The target is [ribosomal protein bS18]-alanine N-acetyltransferase from a Gammaproteobacteria bacterium.

Target sequence: MATAPLDVINVREINTSDIYDIYKIESSTYEYPWSLSIFRDCVEKGYDCFLATSGKNVIGYIISKITPLESHILNLTIRSDYRRLGVASNFLDFVINKAILSKSKSILLEAKISNHAAKNLYIKFGFRIIGLRKDYYRVLNGREDAIIFKKFLD

Starting minibinder: MAEPKMSEEDKKRRIELRKRLLEIVDKAIENPSDELWREADAVVDEMYEIARASGQDARAGFRLRI

The predicted pose of the binder on its target:
């Protein structure tokens, strides 16, 4: 089924009224979702929290912590029916630019070893694999390793 | 002492908890209340307790779905 084109997709800051729409995506996407309280805490503590909309619909979000030394992407989630439309790329561009302006030296993130689309995207954006966390992700039938990616910022 | 491994019963309980969570979220979207959100957090906490008992420490891990 066709989704809305990129020219109707907007990115903006998450506020408390958005949390319910975000949580519907989170809870339906992950076997082990974050709690609602974690999202609320991130917003209250001034983390860099942004969402994307297509018209009135929230279609994705990114939670990051951008600092002058090292920034972290903690949660980057696109609603299943809006994937492969460049939304994740737009979020990465946004966060990379904000990290550069904040004089971060690097950006860290992690992904499941099986998530080939994520790995390809991160490599395209200049992230490099720097390590592995064994048995980091819990899945229904066992555990899965996480790949640690780092992008160095000049 | 060895940590308990996740049993088939625990796997079924986790699936049930996930279904319960989605039901709570649907109700809370329609009629938000502090009690519904506390209930949702409690369900998530129990899901993580089951995972921790199986030797996994997955709470508040990084999330990525693109």
């Amino acid at each position: 089924m066709a989704t809305a084109p990129l020219d109707v997709i907007n990115v903006r800051e998450i506020n408390t009224s958005d949390i319910y729409d975000i949580y519907k995506i989170e809870s339906s996407t992950y076997e082990y979702p974050w709690s609602l309280s974690i999202f609320r805490d991130c917003v209250e503590k001034g983390y860099d929290c942004f969402l994307a909309t297509s018209g009135k619909n929230v279609i994705g979000y990114i939670i990051s912590k951008i600092t002058p030394l090292e920034s972290h992407i903690l949660n980057l989630t696109i609603r299943s029916d809006y994937r492969r439309l460049g939304v994740a790329s737009n979020f990465l561009d946004f966060v990379i630019n904000k990290a550069i302006l904040s004089k971060s030296k690097s950006i860290l993130l992690e992904a499941k070893i099986s998530n080939h689309a994520a790995k390809n995207l991160y490599i395209k954006f200049g992230f490099r694999i720097i390590g592995l966390r064994k048995d980091y992700y819990r899945v229904l039938n066992g555990r899965e390793d996480a790949i640690i990616f780092k992008k160095f910022l000049d | 002492m060895a940590e308990p491994k996740m049993s088939e019963e625990d796997k079924k309980r986790r699936i049930e908890l996930r279904k319960r969570l989605l039901e709570i979220v649907d109700k809370a979207i329609e009629n938000p209340s502090d009690e519904l959100w506390r209930e949702a957090d409690a369900v998530v906490d129990e899901m993580y307790e089951i995972a921790r008992a199986s030797g996994q420490d997955a709470r508040a891990g990084f999330r990525l779905r693109i």

Nothing here has been measured: every structure and every effect on binding is a computed prediction.

## Design 1: R18K

Is R18K, in the binder's first helix, a predicted upgrade over the starting design?

Result: Yes, and it becomes the current lead. Arg18 hydrogen-bonds to the target's backbone at Ser27, Ser28 and Tyr30; lysine keeps the Ser27 and Tyr30 bonds. Both residues are positive and suit backbone carbonyls, so the contacts alone do not explain the gain.

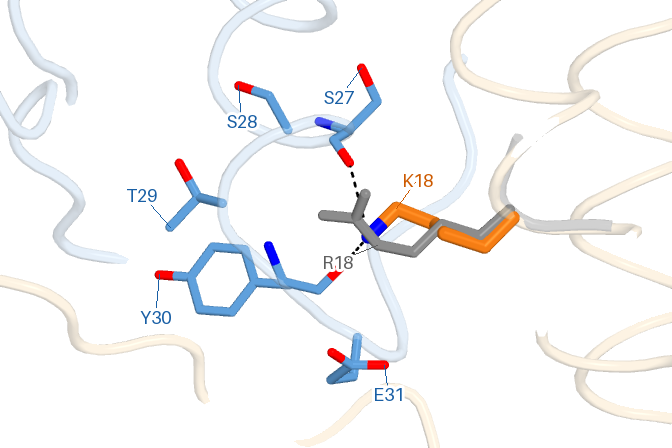
R18K beside target residues Ser27 to Glu31, with the old side chain gray, the new one orange and the target blue. Only one of the repeated predictions is pictured each time, with dashes for its possible hydrogen bonds; some don't hold up in repeat predictions, and the text doesn't count them.

## Design 2: D41E

Would D41E, in the second helix, be preferred over the current lead?

Result: No, the lead is predicted to bind far better. Binder Asp41 hydrogen-bonds to target Ser37 and the backbone of Leu36. With glutamate, the binder cannot be placed reliably. The charge is unchanged, so the extra carbon probably overshoots these partners.

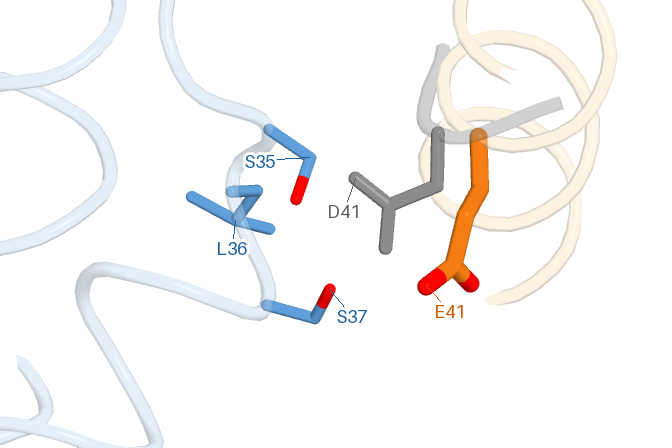
D41E overlaid on the earlier pose, near target Ser35, Leu36 and Ser37.

## Design 3: M47W

What verdict describes the predicted effect of M47W, also in the second helix?

Result: Decline, and a steep one. Binder Met47 only grazes target Glu31, Tyr32 and Pro33, and tryptophan leaves the binding mode uncertain. Light contact need not mean there is room for a rigid double ring.

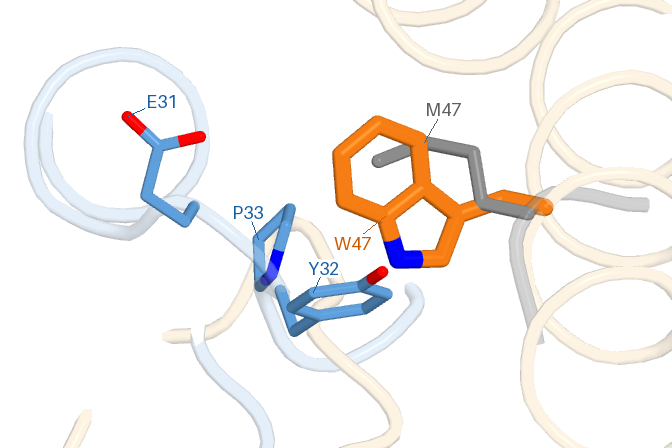
M47W overlaid on the earlier pose, near target Glu31, Tyr32 and Pro33.

## Design 4: I66L

Is I66L, at the binder's C-terminus, an upgrade?

Result: No, it is predicted to be a sideways move. Ile66 rests against target Leu76 and Ala118, whereas leucine merely brushes Lys45 and Tyr47. Binder Ala51 also loses contact with target Arg138. That these losses cost so little suggests the tail's tip is no essential anchor.

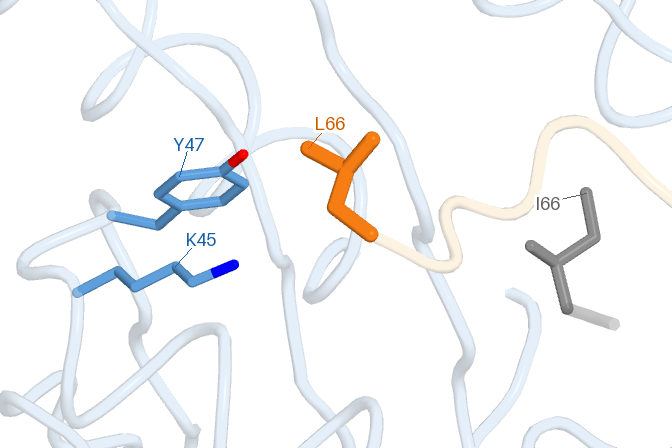
I66L near target Lys45 and Tyr47, with the old binder overlaid on the new pose.

## Design 5: K18W

Would K18W be favored for engaging the target?

Result: No, predicted binding is much stronger for the lead. Binder Lys18 donates hydrogen bonds to the target backbone at Ser27 and Tyr30; tryptophan yields no dependable pose. Since arginine and lysine both serve here, the site seems to want a flexible, positive donor.

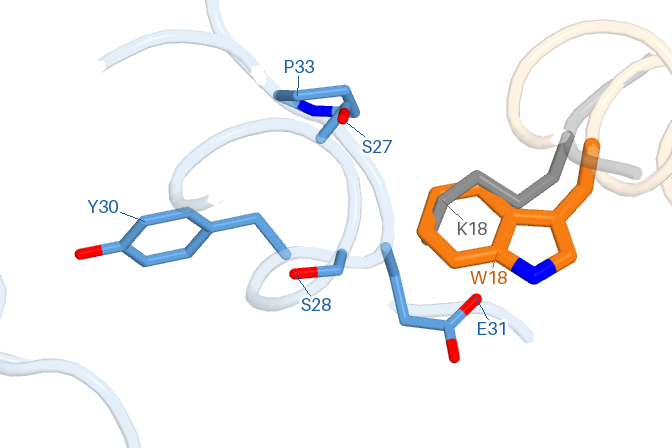
K18W overlaid on the earlier pose, near target Ser27, Ser28 and Tyr30.

## Design 6: Y48I

What is Y48I, in the second helix, expected to do to binding?

Result: Decline, by a wide margin. Binder Tyr48 lies against target Tyr32 and hydrogen-bonds to the backbone of Tyr32 and Pro33. Isoleucine has neither ring nor hydroxyl, and the complex becomes ill-defined. Hydrophobicity alone appears insufficient.

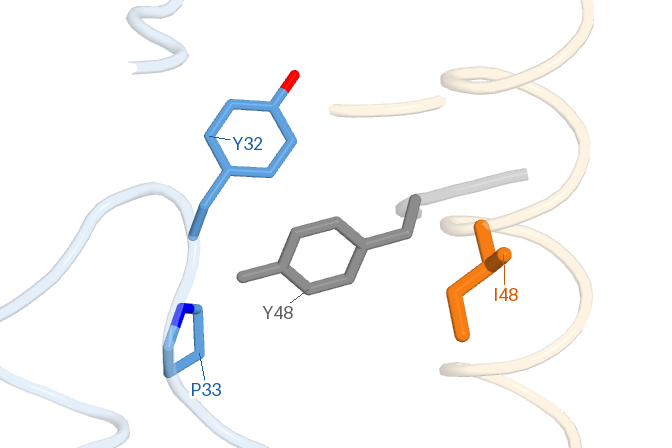
Y48I overlaid on the earlier pose, near target Tyr32 and Pro33.

## Design 7: V44W

Does V44W, one helical turn earlier, upgrade the current lead?

Result: No, it is a predicted downgrade. Binder Val44 sits against target Ser35, and with tryptophan no trustworthy arrangement emerges. The large ring may hold the helix away from a surface that valine fits closely.

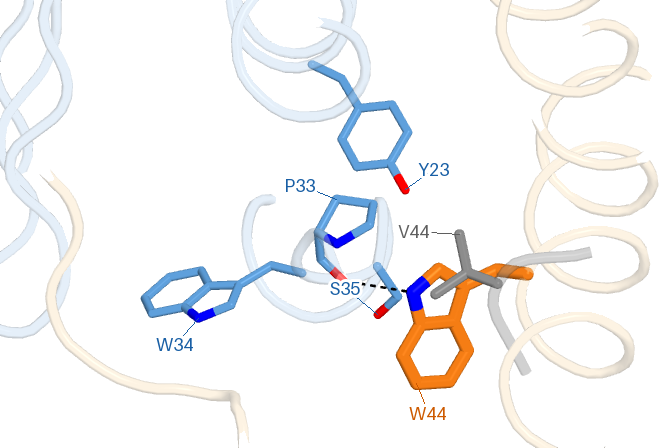
V44W among target Tyr23, Pro33, Trp34 and Ser35.

## Design 8: D41N

Would the D41N variant be preferred?

Result: No, the lead is expected to bind better. Asparagine matches the size of binder Asp41, which bonds to target Ser37 and the Leu36 backbone, yet the pose becomes doubtful. Together with D41E, this suggests that both short reach and negative charge matter at the start of this target helix, where backbone NH groups typically welcome a carboxylate.

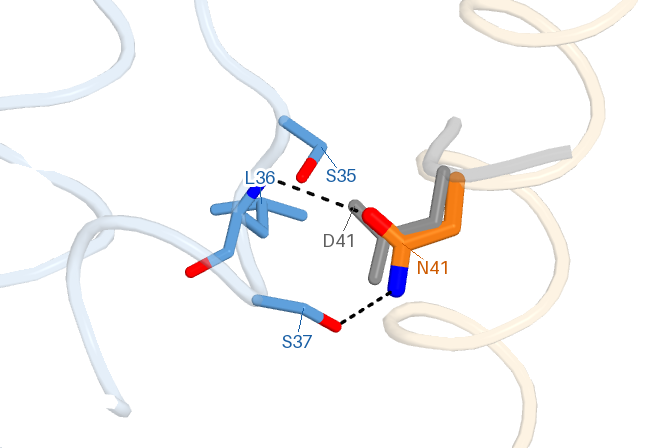
D41N beside target Ser35, Leu36 and Ser37.

## Design 9: R14Y

Which word sums up the predicted effect of R14Y, in the first helix?

Result: Decline, and a large one. Binder Arg14 forms a salt bridge with target Glu31, hydrogen-bonds to its backbone and leans on Tyr32. The tyrosine variant finds no reliable placement, plausibly because a neutral ring cannot replace the charge pairing.

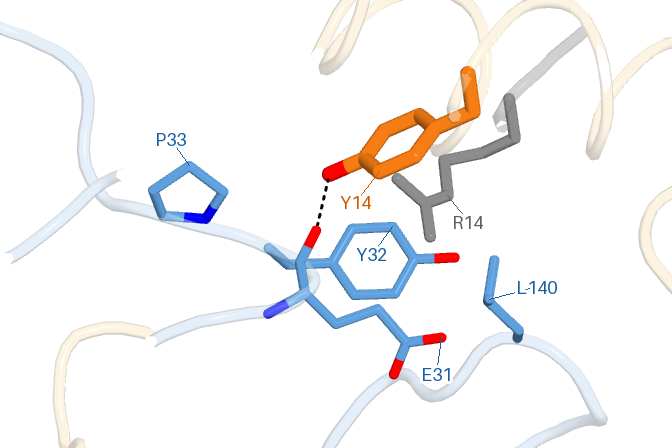
R14Y near target Glu31, Tyr32, Pro33 and Leu140.

## Design 10: R59F

Is R59F, in the loop after the second helix, an upgrade?

Result: No, predicted binding drops. Binder Arg59 skims target Tyr136, while phenylalanine makes no consistent target contact. Elsewhere, binder Trp37 gains contact with target Tyr23, and binder Phe62 with Tyr136. These changes do not account for the drop.

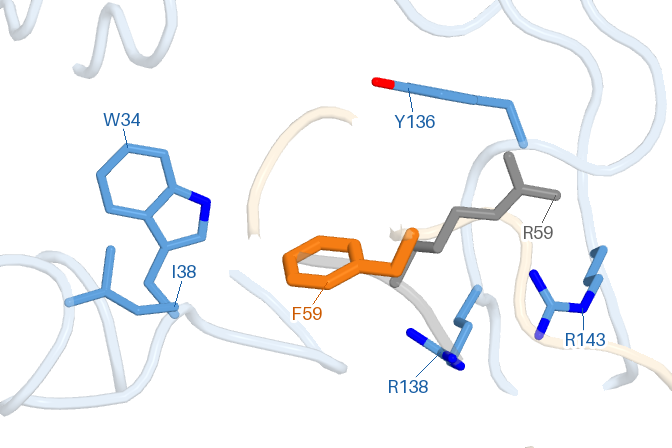
R59F with target Trp34, Tyr136, Arg138 and Arg143.

## Design 11: Y48Q

Would Y48Q be chosen over the current lead?

Result: No, the lead is predicted to bind much better. Glutamine could in principle imitate binder Tyr48's hydrogen bonds to the target's Tyr32 and Pro33 backbone, but the pose is unresolved. It may lack the reach, or the flat face that meets Tyr32.

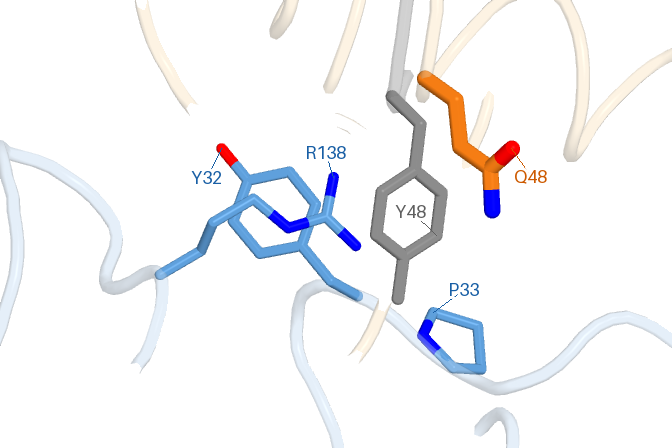
Q in place of tyrosine (Y48Q) near target Tyr32, Pro33 and Arg138.

## Design 12: L21M

How does L21M, in the first helix, affect predicted binding?

Result: Decline, a sharp one. Binder Leu21 nestles against target Ser27; with methionine, the binder's position is uncertain. Both are hydrophobic, so leucine's branched shape may be what counts.

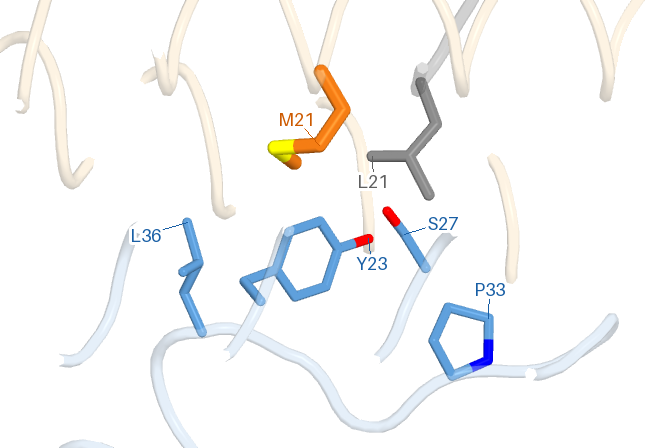
L21M among target Tyr23, Ser27, Pro33 and Leu36.

## Design 13: L21Q

Is the L21Q substitution an upgrade?

Result: No, it is a major predicted downgrade. An amide might seem a good partner for target Ser27, which binder Leu21 touches, but no convincing pose results. Like methionine, glutamine lacks leucine's compact hydrophobic fork, again pointing to shape.

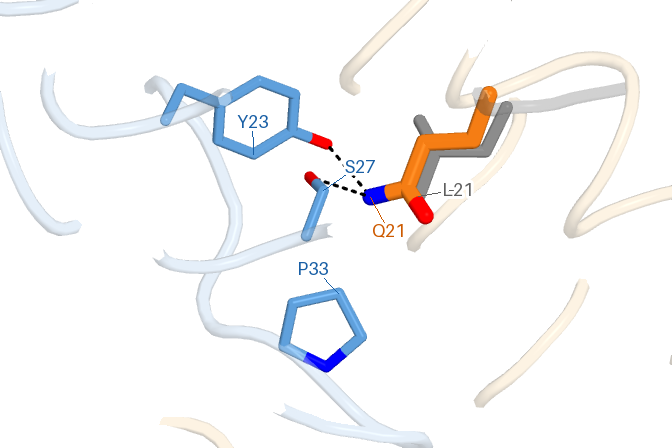
L21Q near target Tyr23, Ser27 and Pro33.

## Design 14: Y48E

Would Y48E be preferred for engaging the target?

Result: No, the lead is far ahead in predicted binding. Glutamate has no ring to lay on target Tyr32 and cannot donate hydrogen bonds to backbone carbonyls, and the pose is unreliable. The substitutions at binder Tyr48 together suggest a need for its ring, its hydroxyl or both.

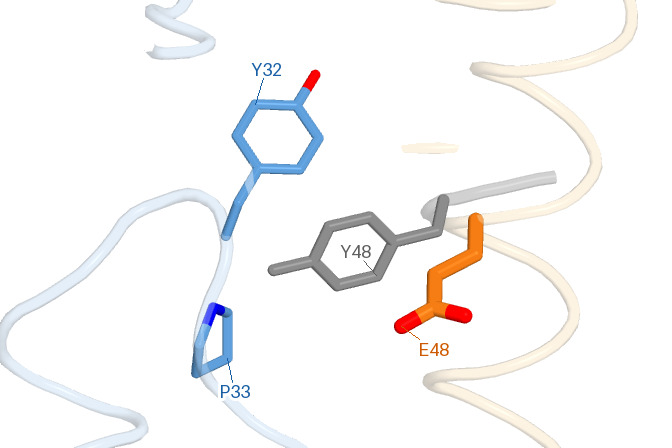
Y48E beside target Tyr32 and Pro33.

## Design 15: I66R

What verdict describes the predicted binding consequence of I66R?

Result: None. Binder Ile66's contacts with target Leu76 and Ala118 give way to a glancing touch on Tyr47. With leucine and arginine both about neutral, this terminal position appears tolerant.

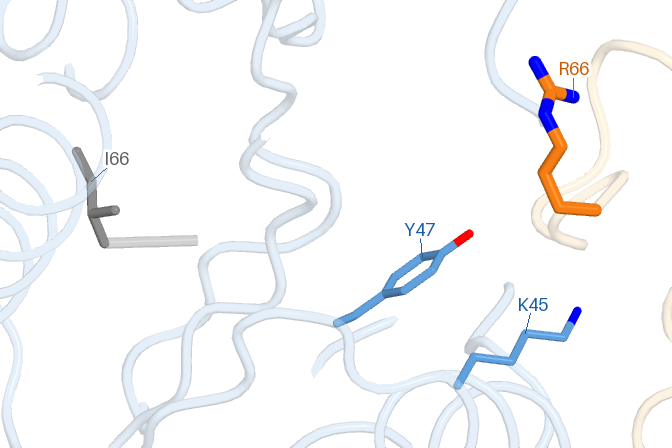
I66R near target Lys45 and Tyr47, with the old binder overlaid on the new pose.

## Design 16: W37F

Is W37F, early in the second helix, an upgrade?

Result: Yes, a large predicted upgrade, and it joins R18K in the current lead. Binder Trp37 contacts target Tyr20 and Leu36; phenylalanine keeps both and adds Ser37 and Arg40. Binder Ile29 also reaches target Tyr20. The smaller ring probably lets the helices settle together more closely.

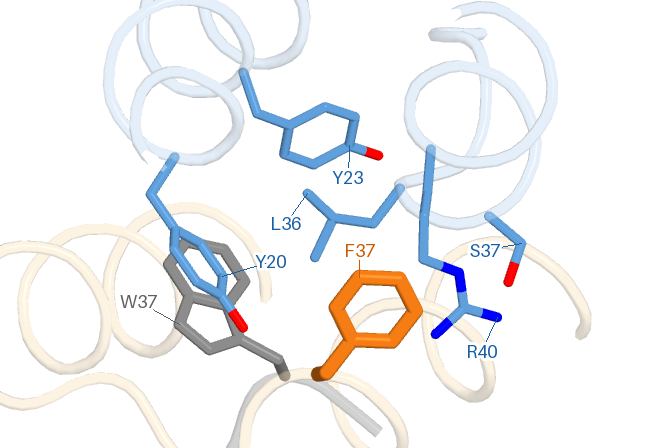
W37F among target Tyr20, Leu36, Ser37 and Arg40.

## Design 17: P32K

Would P32K, in the loop between the binder's helices, be favored?

Result: No, the lead is expected to bind far better. Pro32 presses against target Tyr20, which lysine scarcely reaches. Binder Ala40 loses target Leu36, and a new hydrogen bond from binder Asp57's backbone to target Arg138 does not compensate. Proline likely both stiffens the turn and complements the aromatic ring.

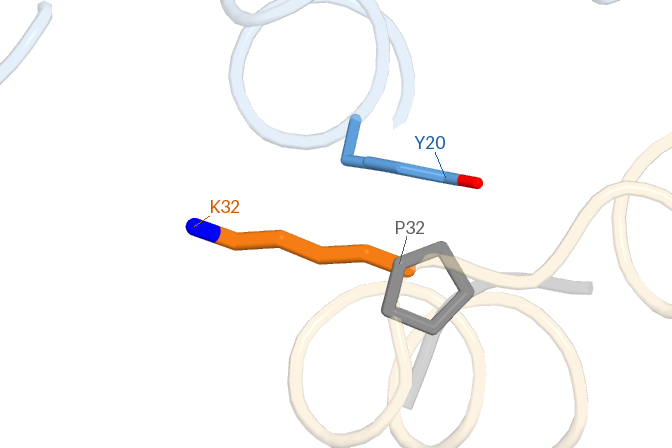
P32K beside target Tyr20.

## Design 18: Q56I

What is the predicted effect of Q56I, in the loop after the second helix?

Result: Improvement, and it is carried into the current lead. Binder Gln56 lies against target Arg138, which isoleucine only brushes, but binder Ala58 now meets target Tyr32. The benefit may be indirect, with the branched side chain reshaping the loop.

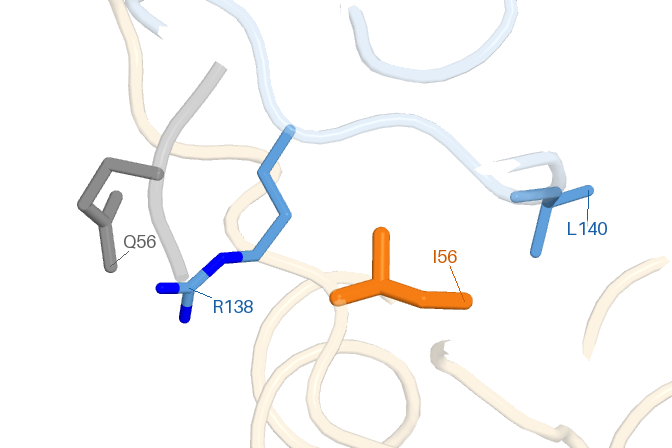
Q56I near target Arg138 and Leu140, with the old binder overlaid on the new pose.

## Design 19: G61N

Is G61N, further along that loop, an upgrade?

Result: No, predicted binding is about level, and the lead stands. Binder Gly61 makes a backbone hydrogen bond to target Trp34. Asparagine instead lightly touches target Tyr32 and Lys112, while binder Ala60 gains contact with target Tyr137. The loss and gains may roughly cancel.

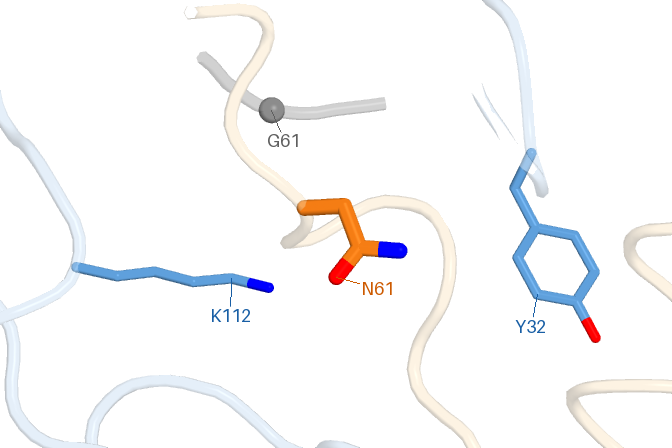
G61N near target Tyr32 and Lys112, with the old binder overlaid on the new pose.

## What the target wants

The best design carries R18K, W37F and Q56I. It is predicted to bind far better than the start, with a confidently modelled interface.

Final sequence: MAEPKMSEEDKKRRIELKKRLLEIVDKAIENPSDELFREADAVVDEMYEIARASGIDARAGFRLRI

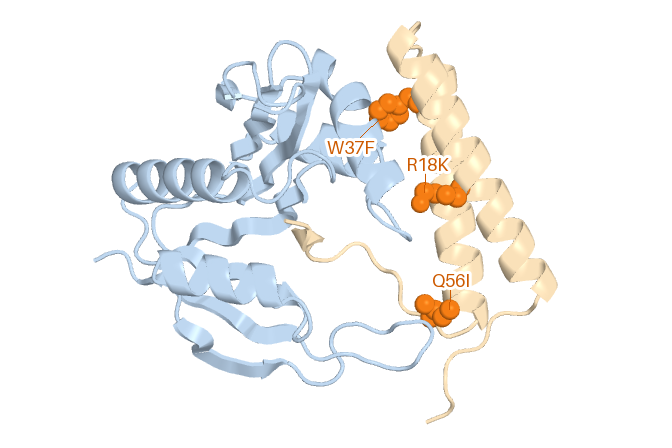
The final complex, with the target pale blue, the binder pale orange and the side chains changed from the start as orange spheres.

On the binder's first helix, the predictions favor Arg14 opposite target Glu31, lysine at 18 against the target backbone, and branched Leu21 against target Ser27. Binder Pro32 is best kept against target Tyr20. On the second helix, they favor phenylalanine at 37 against target Leu36, the short, charged Asp41 at target Ser37, compact Val44 at Ser35, and Tyr48 on Tyr32 and Pro33. Isoleucine is preferred to glutamine at binder position 56.

Binder residues Phe62 to Arg65 also carry the modelled interface, pairing with the target strand around Leu74 to Ile78, while Arg63 forms a salt bridge with target Glu26. Their side chains remain untested. Binder positions 61 and 66 tolerate the substitutions tried without gaining from them.

The predictions argue against tryptophan at binder positions 18, 44 and 47, tyrosine at 14 and phenylalanine at 59. They also discourage seemingly mild substitutions at Asp41 and Leu21, where this target appears to demand a precise fit.